The target is a phage-associated protein of the BcepMu gp16 family, from Pasteurellaceae: MYSTVKHIVPQGEKRNMTNTVKTANQIKLEFHQQGKTISSWAKENGYSRTDVSRVINGLAKGQRGKTLEIAVKLGMVIL

The starting binder is a nanobody (VHH): QVQLVESGGGLVQPGGSLRLSCAASGFTFRLYNMAWFRQAPGKEREGVSWLNSNGNSATYVDSVKDRFTISRHNANNTVYLQMNMLKPEDTAIYYCAAHTGPRLLGRLVNINYWGQGTQVTVSS

Backbone model:
């Protein structure tokens, strides 16, 4: 299920927007809306498709190094 | 404490150049996509340029293409906007923005952090 209310910054931009982590479904929807595939995004960022897919689907646990970077870049983890 | 602090704005004549800088702190800068937005008086804030986290993919709104260049220096946590051949219609407050996720040029919806803005005025 996709239901994301991304904060649009009001015209009074004196505050940072709320930092909200994204779910796997939100990430998949964003790929679809942008016409990007997991493979194309992975290639652009120097990762294997398999590693990116495993992070999106929650199959990469004990996050450190590459899988942590993938999770952060996708917005699934905040560092 | 997350901060994005823009600098380098000012008053410039048409045809002139300015370089904007945005200094970032309080988050892992190298993992974030960076963007510049602008808001002219009476208009909605619009995306100007976008650069992915490692600096190898950039996009621009058509009206600034070939005049503006976005770049970043991850070791110094800084993103830049070089603005050449400035026109009166480039007059706006320019905002630095950071986000993660698939690229979304021109969208405000997925922005994690905003800077305070810096004024650019292009006038005779």
């Amino acid at each position: 299920m996709y239901s994301t209310v991304k904060h649009i910054v009001p015209q009074g931009e004196k505050r940072n927007m709320t930092n909200t982590v994204k779910t796997a479904n939100q990430i998949k929807l964003e790929f679809h809306q942008q016409g990007k595939t997991i493979s194309s995004w992975a290639k652009e960022n120097g990762y294997s498709r398999t590693d990116v897919s495993r992070v999106i689907n929650g199959l990469a646990k004990g996050q450190r190094g590459k899988t942590l970077e993938i999770a952060v870049k996708l917005g699934m983890v905040i560092l | 404490q997350v901060q994005l602090v823009e600098s380098g704005g000012g008053l410039v004549q048409p045809g002139g150049s300015l370089r904007l800088s945005c200094a970032a702190s309080g988050f892992t800068f190298r993992l974030y996509n960076m963007a510049w937005f602008r808001q002219a008086p009476g208009k909605e804030r619009e995306g100007v340029s976008w650069l992915n986290s490692n600096g190898n993919s950039a996009t621009y709104v058509d009206s600034v293409k070939d005049r503006f260049t976005i770049s970043r220096h991850n070791a110094n946590n800084t993103v830049y906007l070089q603005m050449n051949m400035l026109k009166p219609e480039d007059t706006a407050i320019y905002y630095c923005a950071a986000h993660t996720g698939p690229r979304l040029l021109g969208r405000l919806v997925n922005i994690n952090y905003w800077g305070q803005g810096t004024q650019v005025t292009v006038s005779s």

The site combines helical target residues, including Glu30, Phe31, Gln34, Glu44, Glu69, Val72 and Lys73, with loops around Asn19 and at the C-terminus. In the starting binder, CDR1 lies against target Glu69, Val72 and Lys73, CDR2 hydrogen-bonds to Glu44, and CDR3 reaches Asn19, Lys22, Glu30, Phe31, Gln34 and Lys73. Numbering runs sequentially along each chain and follows no antibody scheme.

All structures and binding outcomes here come from computation, not measurement. Each round makes substitutions in the reference, the best design up to that point, and is judged against it.

## Round 1: position 54

The binder takes aspartate in place of Asn54, a CDR2 residue that only grazes target Glu44 and Asn45. With this substitution, predicted binding is weaker than for the reference. Asp54 forms a salt bridge with target Lys73, and the pose shifts: binder Thr28 gains hydrogen bonds to target Leu79, while binder Asn56 loses its bond to the Glu44 backbone. A negative charge near Glu44 may cost more than the salt bridge returns.

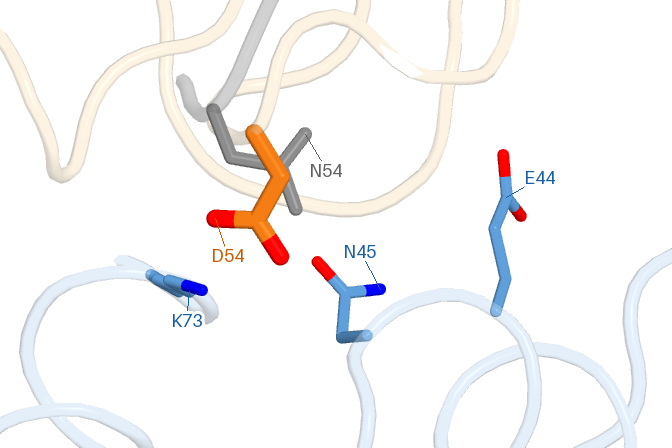
Aspartate (orange) in place of binder Asn54 (gray), with target Glu44, Asn45 and Lys73 in blue. Throughout, dashed lines are the polar contacts of just the one model drawn; a bond that most other predictions lack is treated as absent in the text.

## Round 2: positions 28 and 101

This round puts tyrosine in place of Thr28, which brushes target Leu79, and aspartate in place of Gly101, which shares a backbone hydrogen bond with target Lys73. Were the binder to take on both, the expected result would be a large loss of binding. No reliable pose emerges. The close backbone approach at position 101 may leave no room for a side chain, although the tyrosine could also be responsible.

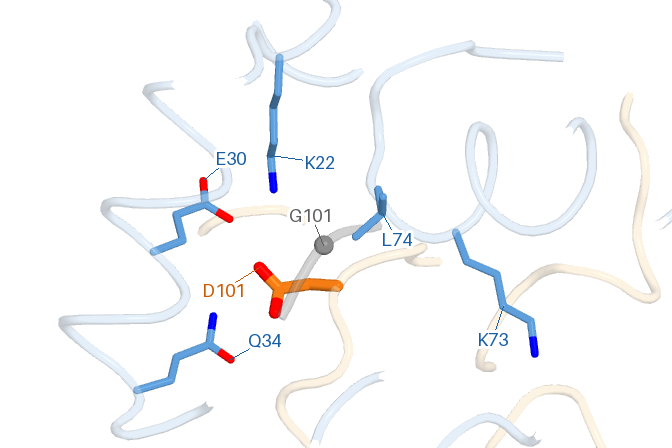
Aspartate in place of binder Gly101, with target Lys22, Glu30, Gln34, Lys73 and Leu74.

## Round 3: position 53

Alanine goes in place of Ser53, a CDR2 residue in light contact with target Asn45 and Lys73. Predicted affinity is greatly diminished versus the reference, and the variant cannot be placed with confidence. Such light contacts do not explain the loss. The serine hydroxyl may help hold CDR2 in shape.

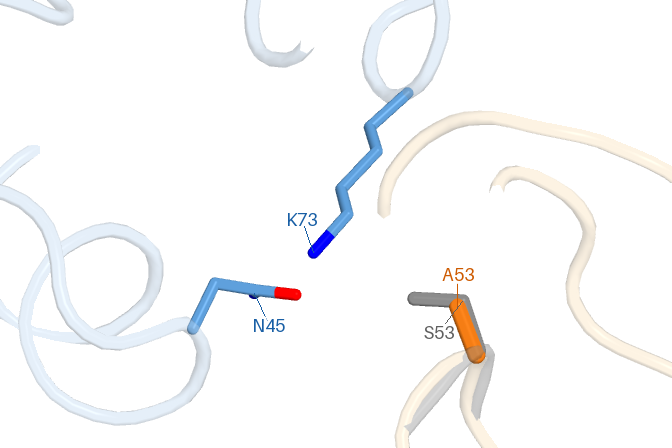
Alanine in place of binder Ser53, laid onto the earlier design's pose, with target Asn45 and Lys73.

## Round 4: positions 103 and 109

CDR3 receives serine in place of Arg103, which skims target Gln34, and proline in place of Val109, which has no lasting target contact. The variant's modelled grip on the target tightens, and both substitutions carry forward into the new reference.

Ser103 rests against target Glu30 and Gln34, hydrogen-bonding to Gln34 and, through its own backbone, to Glu30. In the shifted pose, binder Pro102 gains contact with the target's hydrophobic Ile27 and Leu74, while binder Thr100 comes away from Lys73. Removing a bulky arginine may let the loop settle closer, and proline may stiffen it, but neither effect is isolated.

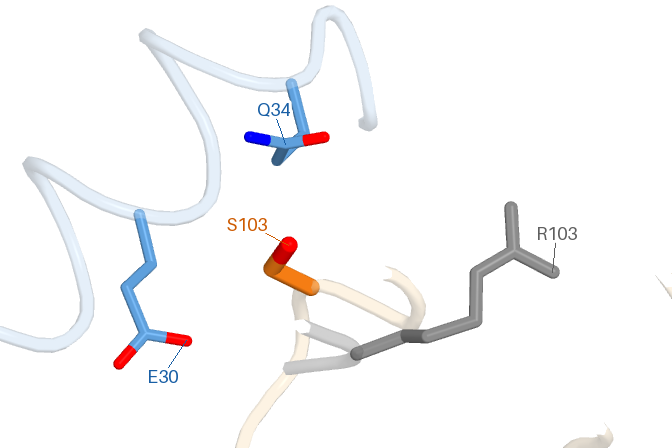
Serine in place of binder Arg103, with target Glu30 and Gln34.

## Round 5: positions 109 and 112

The substitutions are threonine in place of Pro109, which holds no steady contact, and serine in place of Asn112, which lies against target Asn19 and hydrogen-bonds to it. With both in place, computed binding is about the same as for the reference, so neither is kept. Ser112 preserves those interactions, and binder Tyr113 adds a hydrogen bond to Asn19 as the pose moves. Either small polar side chain seems adequate at position 112.

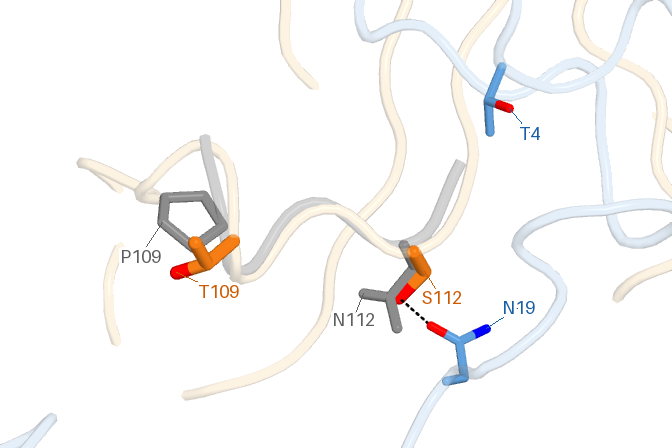
Serine in place of binder Asn112 and threonine in place of Pro109, with target Thr4 and Asn19.

## Round 6: position 100

The binder takes glutamine in place of Thr100, a CDR3 residue whose backbone hydrogen-bonds to target Lys22. The predicted result is an improvement in binding, and this variant becomes the reference.

Gln100 keeps the Lys22 bond, lies against target Gly75 and hydrogen-bonds to the backbone of target Val72 and Val77. The pose adjusts so that binder Thr28 and Tyr32 bond to the target's Leu79 backbone and binder Pro102 meets Trp41, though binder Ser103 packs less against Glu30. Glutamine probably helps because its amide reaches main-chain groups too distant for threonine.

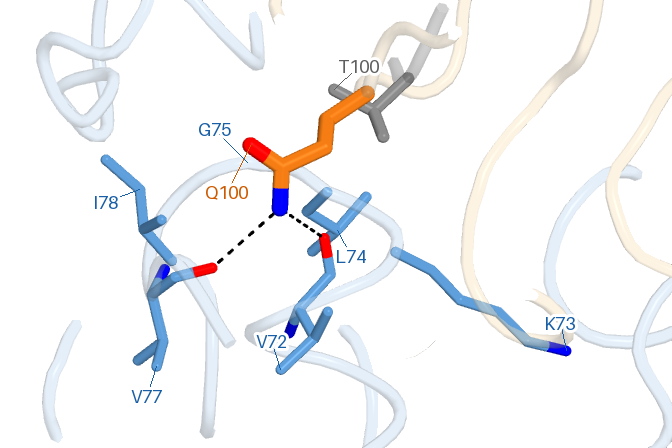
Glutamine in place of binder Thr100, with target Val72 through Gly75, Val77 and Ile78.

## Round 7: positions 102 and 112

Leucine goes in place of Pro102 and aspartate in place of Asn112. The proline nestles among target Ile27, Glu30, Phe31, Trp41 and Leu74, its backbone bonded to Gln34; the asparagine now only brushes target Thr18 and Asn19. Predicted affinity is diminished versus the reference.

Leu102 no longer contacts Ile27 or Leu74. Asp112 makes a backbone bond with target Arg15, but the binder loses hydrogen bonds to Leu79 and Lys22. Leucine may fit the patch less well than the compact proline ring, though the aspartate's share is unknown.

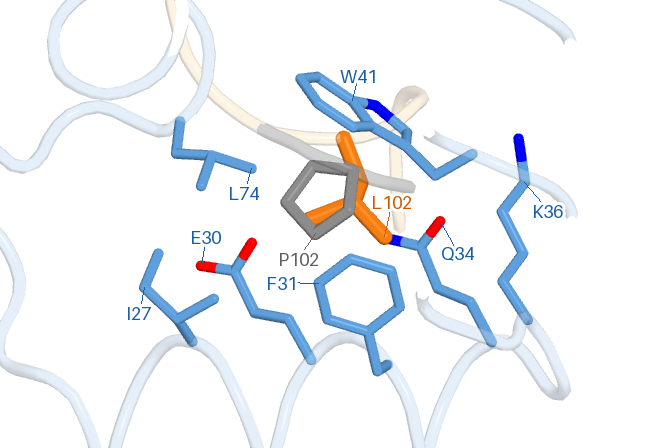
Leucine in place of binder Pro102, with target residues including Ile27, Phe31, Trp41 and Leu74.

## Round 8: positions 30 and 32

CDR1 receives proline in place of Arg30, the salt-bridge partner of target Glu69, and leucine in place of Tyr32, which hydrogen-bonds to the target's Leu79 backbone. The variant's predicted grip loosens sharply.

Pro30 finds no steady partner, and Leu32 touches Leu79 without the hydrogen bond. Despite some new contacts elsewhere, binder Thr28 loses its bond to Leu79 and binder Pro102 leaves target Ile27. Proline may distort CDR1, the tyrosine may be missed, or both.

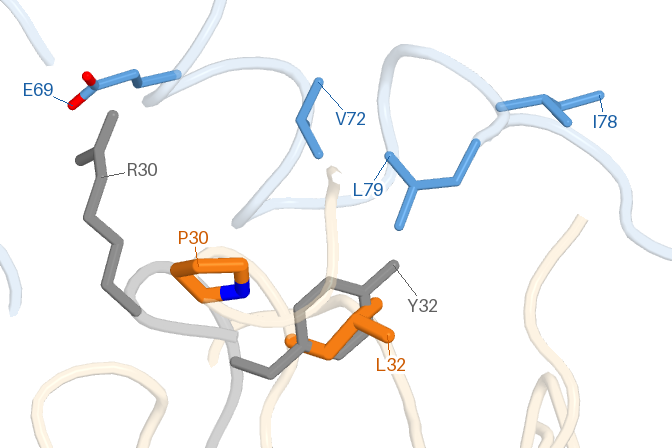
Proline in place of binder Arg30 and leucine in place of Tyr32, with target Glu69, Val72, Ile78 and Leu79.

## Round 9: positions 53 and 100

This round puts threonine in place of Ser53, which grazes target Asn45 and Lys73, and serine in place of Gln100, whose side chain engages target Val72, Gly75 and Val77. With the pair in place, modelled binding is far weaker than for the reference.

Thr53 leans on Lys73, but Ser100 retains only the backbone bond to target Lys22, and binder Pro102 loses target Trp41. Serine appears too short to do glutamine's work, although the extra methyl at position 53 may contribute to the loss.

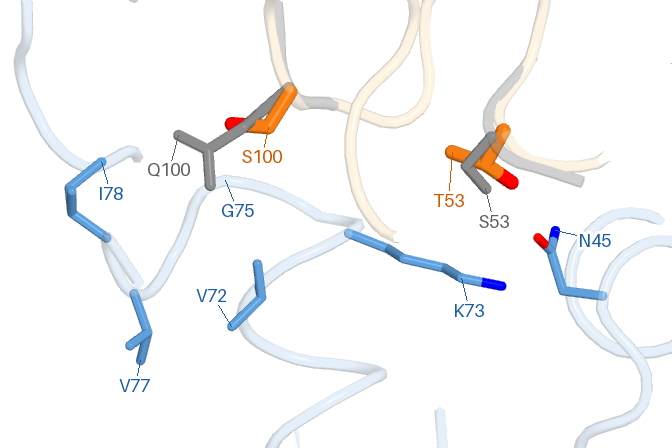
Serine in place of binder Gln100 and threonine in place of Ser53, with target residues including Asn45, Val72, Lys73 and Val77.

## Round 10: position 103

Alanine goes in place of Ser103, whose backbone hydrogen-bonds to target Glu30. Were the binder to adopt it, no real change in binding would be expected, and serine stays. Ala103 sits against target Gln34 in a shifted pose. The hydroxyl seems dispensable, so any benefit from this position in round 4 may come from small size or the loss of arginine's charge.

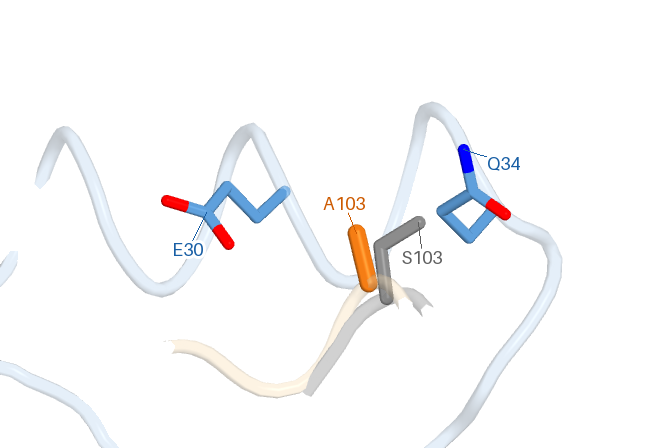
Alanine in place of binder Ser103, with target Glu30 and Gln34.

## Round 11: positions 100 and 113

The binder takes phenylalanine in place of Gln100, which bonds to the target backbone at Val72 and Val77, and glutamine in place of Tyr113, which skims target Asn19 and Ile78. Computed affinity falls far below that of the reference, and no dependable pose is found. Phenylalanine cannot make glutamine's side-chain hydrogen bonds and may be too bulky, though the substitution at 113 is not tested separately.

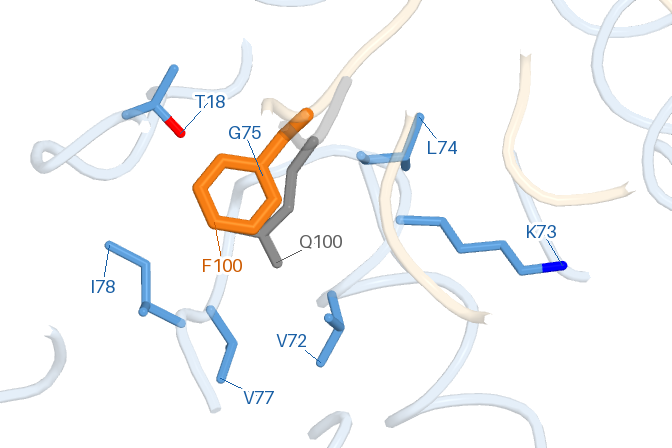
Phenylalanine in place of binder Gln100, with target residues including Val72, Gly75, Val77 and Ile78.

## Round 12: position 30

Asparagine goes in place of Arg30, which pairs with target Glu69. The variant's modelled grip neither tightens nor loosens, and the reference stands. Asn30 has no stable contact, but the binder shifts and gains others, including a hydrogen bond from its Asn52 to target Glu44. The salt bridge appears replaceable, so its loss alone is unlikely to explain round 8.

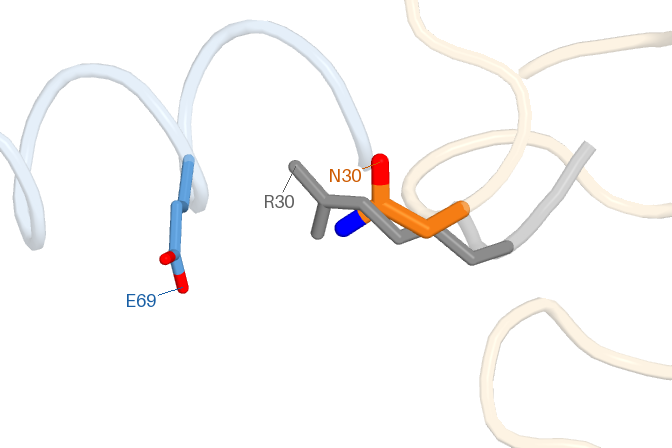
Asparagine in place of binder Arg30, with target Glu69.

## Round 13: position 111

CDR3 receives valine in place of Ile111, which just reaches target Thr18. With valine there, predicted binding is about the same as for the reference, which keeps isoleucine. Val111 brushes target Asn16 and Thr18. Trimming a carbon probably matters little where so little is buried.

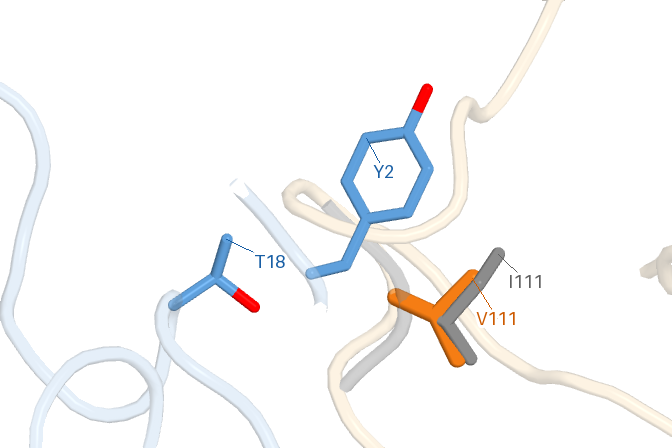
Valine in place of binder Ile111, with target Tyr2 and Thr18.

## Round 14: position 102

The substitution is glycine in place of Pro102, whose ring sits among target Ile27, Glu30, Phe31, Trp41 and Leu74. Were the binder to take it on, the predicted result would be a large loss of binding. Gly102 merely grazes target Glu30 and Gln34, and binder Ser103 loses its backbone bond to Glu30. Glycine likely leaves the hydrophobic patch uncovered while making the loop more flexible.

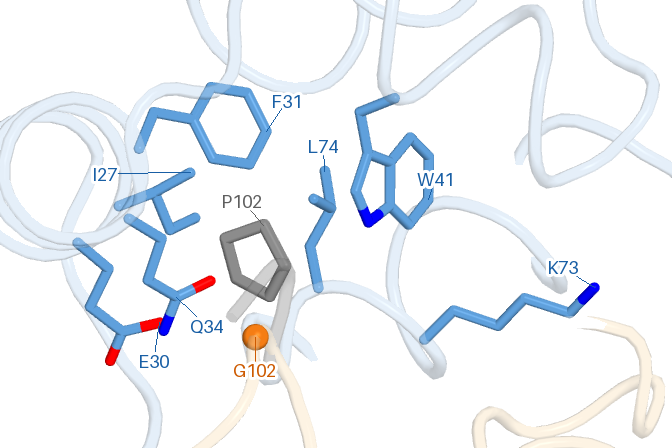
Glycine in place of binder Pro102, with target residues including Ile27, Glu30, Phe31, Trp41 and Leu74.

## Round 15: position 100

Tyrosine goes in place of Gln100, which lies against target Gly75 and bridges the backbone of Val72 and Val77. Expected affinity is greatly diminished versus the reference, with no trustworthy pose to inspect. As a lone substitution, this supports the reading of round 11: an aromatic ring probably cannot fit where the slender glutamine does, even when it carries a hydroxyl.

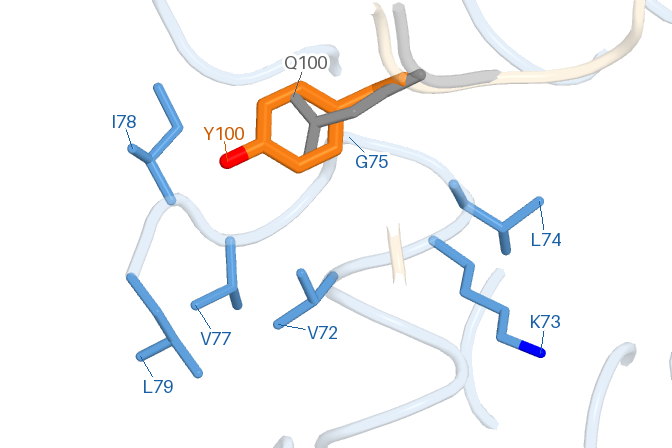
Tyrosine in place of binder Gln100, with target Val72 through Gly75 and Val77 through Leu79.

## Round 16: position 56

CDR2 receives glutamine in place of Asn56, now only in glancing contact with target Glu44. The computed grip is neither tighter nor looser, and the substitution is not kept. Gln56 makes no persistent contact, which suggests that this position contributes little in the current pose.

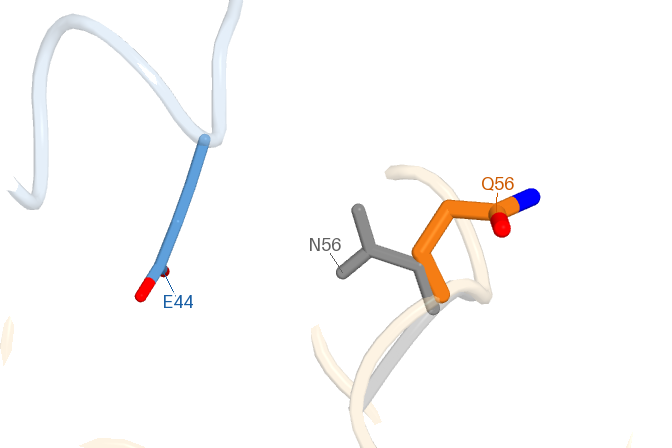
Glutamine in place of binder Asn56, with target Glu44.

## Round 17: position 109

The binder takes isoleucine in place of Pro109, which lightly touches target Thr18. With isoleucine there, predicted binding roughly matches the reference, and proline stays. Ile109 has no steady partner, and as the pose moves, binder Pro102 loses target Ile27 and binder Ser103 its bond to Glu30. Together with round 5, this suggests that position 109 does not need proline.

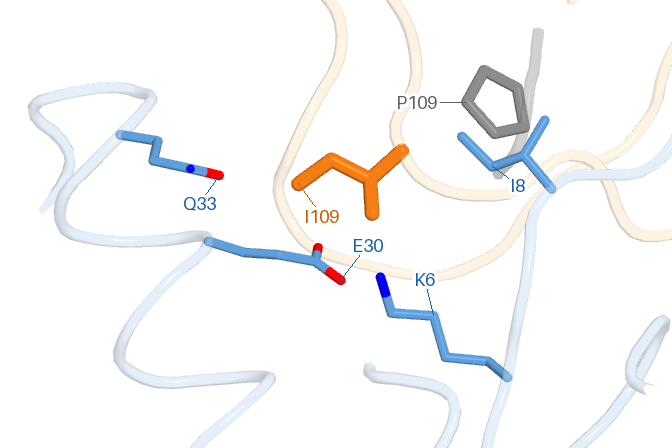
Isoleucine in place of binder Pro109, the old binder laid onto the new pose, with target Lys6, Ile8, Glu30 and Gln33.

## Round 18: position 32

Arginine goes in place of Tyr32, the CDR1 side chain that hydrogen-bonds to the target's Leu79 backbone. Adopting it would bring a predicted loss of binding. Arg32 still bonds to that backbone in a shifted pose, so the contacts do not account for the difference. Tyrosine's rigid ring may support the loop in a way that neither arginine nor the leucine of round 8 can.

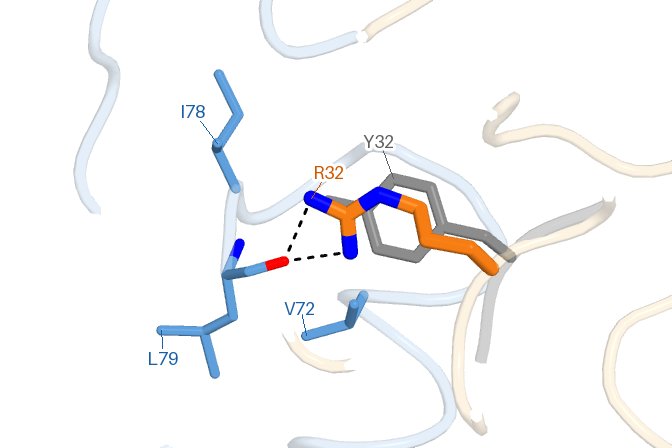
Arginine in place of binder Tyr32, with target Val72, Ile78 and Leu79.

## Round 19: positions 28 and 104

This round puts asparagine in place of Thr28, whose backbone pairs with that of target Leu79, and isoleucine in place of Leu104, which skims target Gln34. Predicted affinity is retained from the reference, and neither substitution carries forward. Asn28 keeps the backbone bond despite a shift in pose, while Ile104 has no lasting contact. A main-chain bond can plausibly survive such a modest change of side chain.

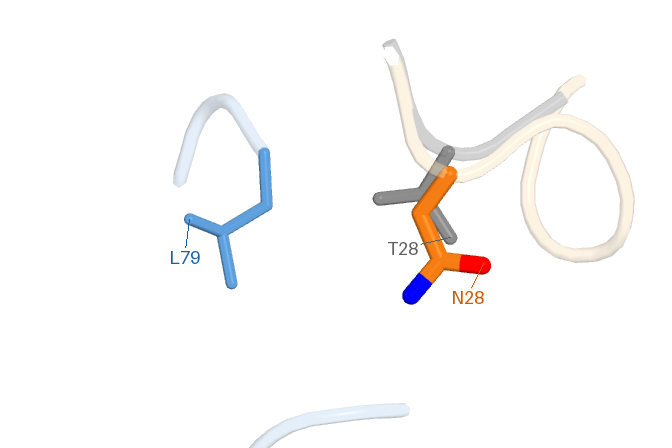
Asparagine in place of binder Thr28, with target Leu79.

## The resulting design

The best design overall is the reference established in round 6: QVQLVESGGGLVQPGGSLRLSCAASGFTFRLYNMAWFRQAPGKEREGVSWLNSNGNSATYVDSVKDRFTISRHNANNTVYLQMNMLKPEDTAIYYCAAHQGPSLLGRLPNINYWGQGTQVTVSS

It carries glutamine in place of Thr100, serine in place of Arg103 and proline in place of Val109. It is predicted to bind far better than the start, and its interface is modelled with confidence.

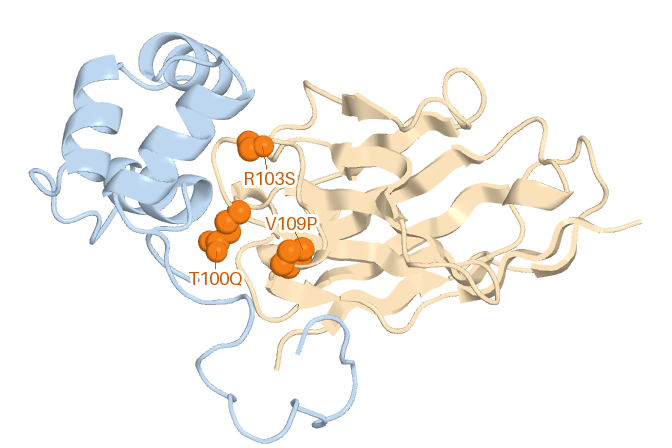
The whole final complex, with the target pale blue, the binder pale orange and side chains that differ from the start as orange spheres.

## What this target wants from a binder

The predictions favor an interface centred on binder positions 100 to 102. Glutamine at 100 reaches the target backbone at Val72 and Val77, glycine at 101 pairs with the backbone of target Lys73, and proline at 102 covers the target's hydrophobic Ile27, Phe31, Trp41 and Leu74. A small residue, serine or alanine, suits position 103.

In CDR1, they favor Tyr32 and a backbone bond from position 28, both directed at target Leu79. Binder Leu31 lies against target Glu69, Val72 and Lys73, but no round varies it. In CDR2, Ser53 is worth keeping despite its sparse contacts. Binder positions 30, 56, 104, 109, 111 and 112 each tolerate at least one alternative, without predicted gain.

The predictions argue most clearly against aromatic residues at 100, glycine at 102, alanine at 53, aspartate at 54 and arginine at 32. Serine at 100, aspartate at 101, leucine at 102 and proline at 30 also look unfavorable, though each appears only alongside another substitution.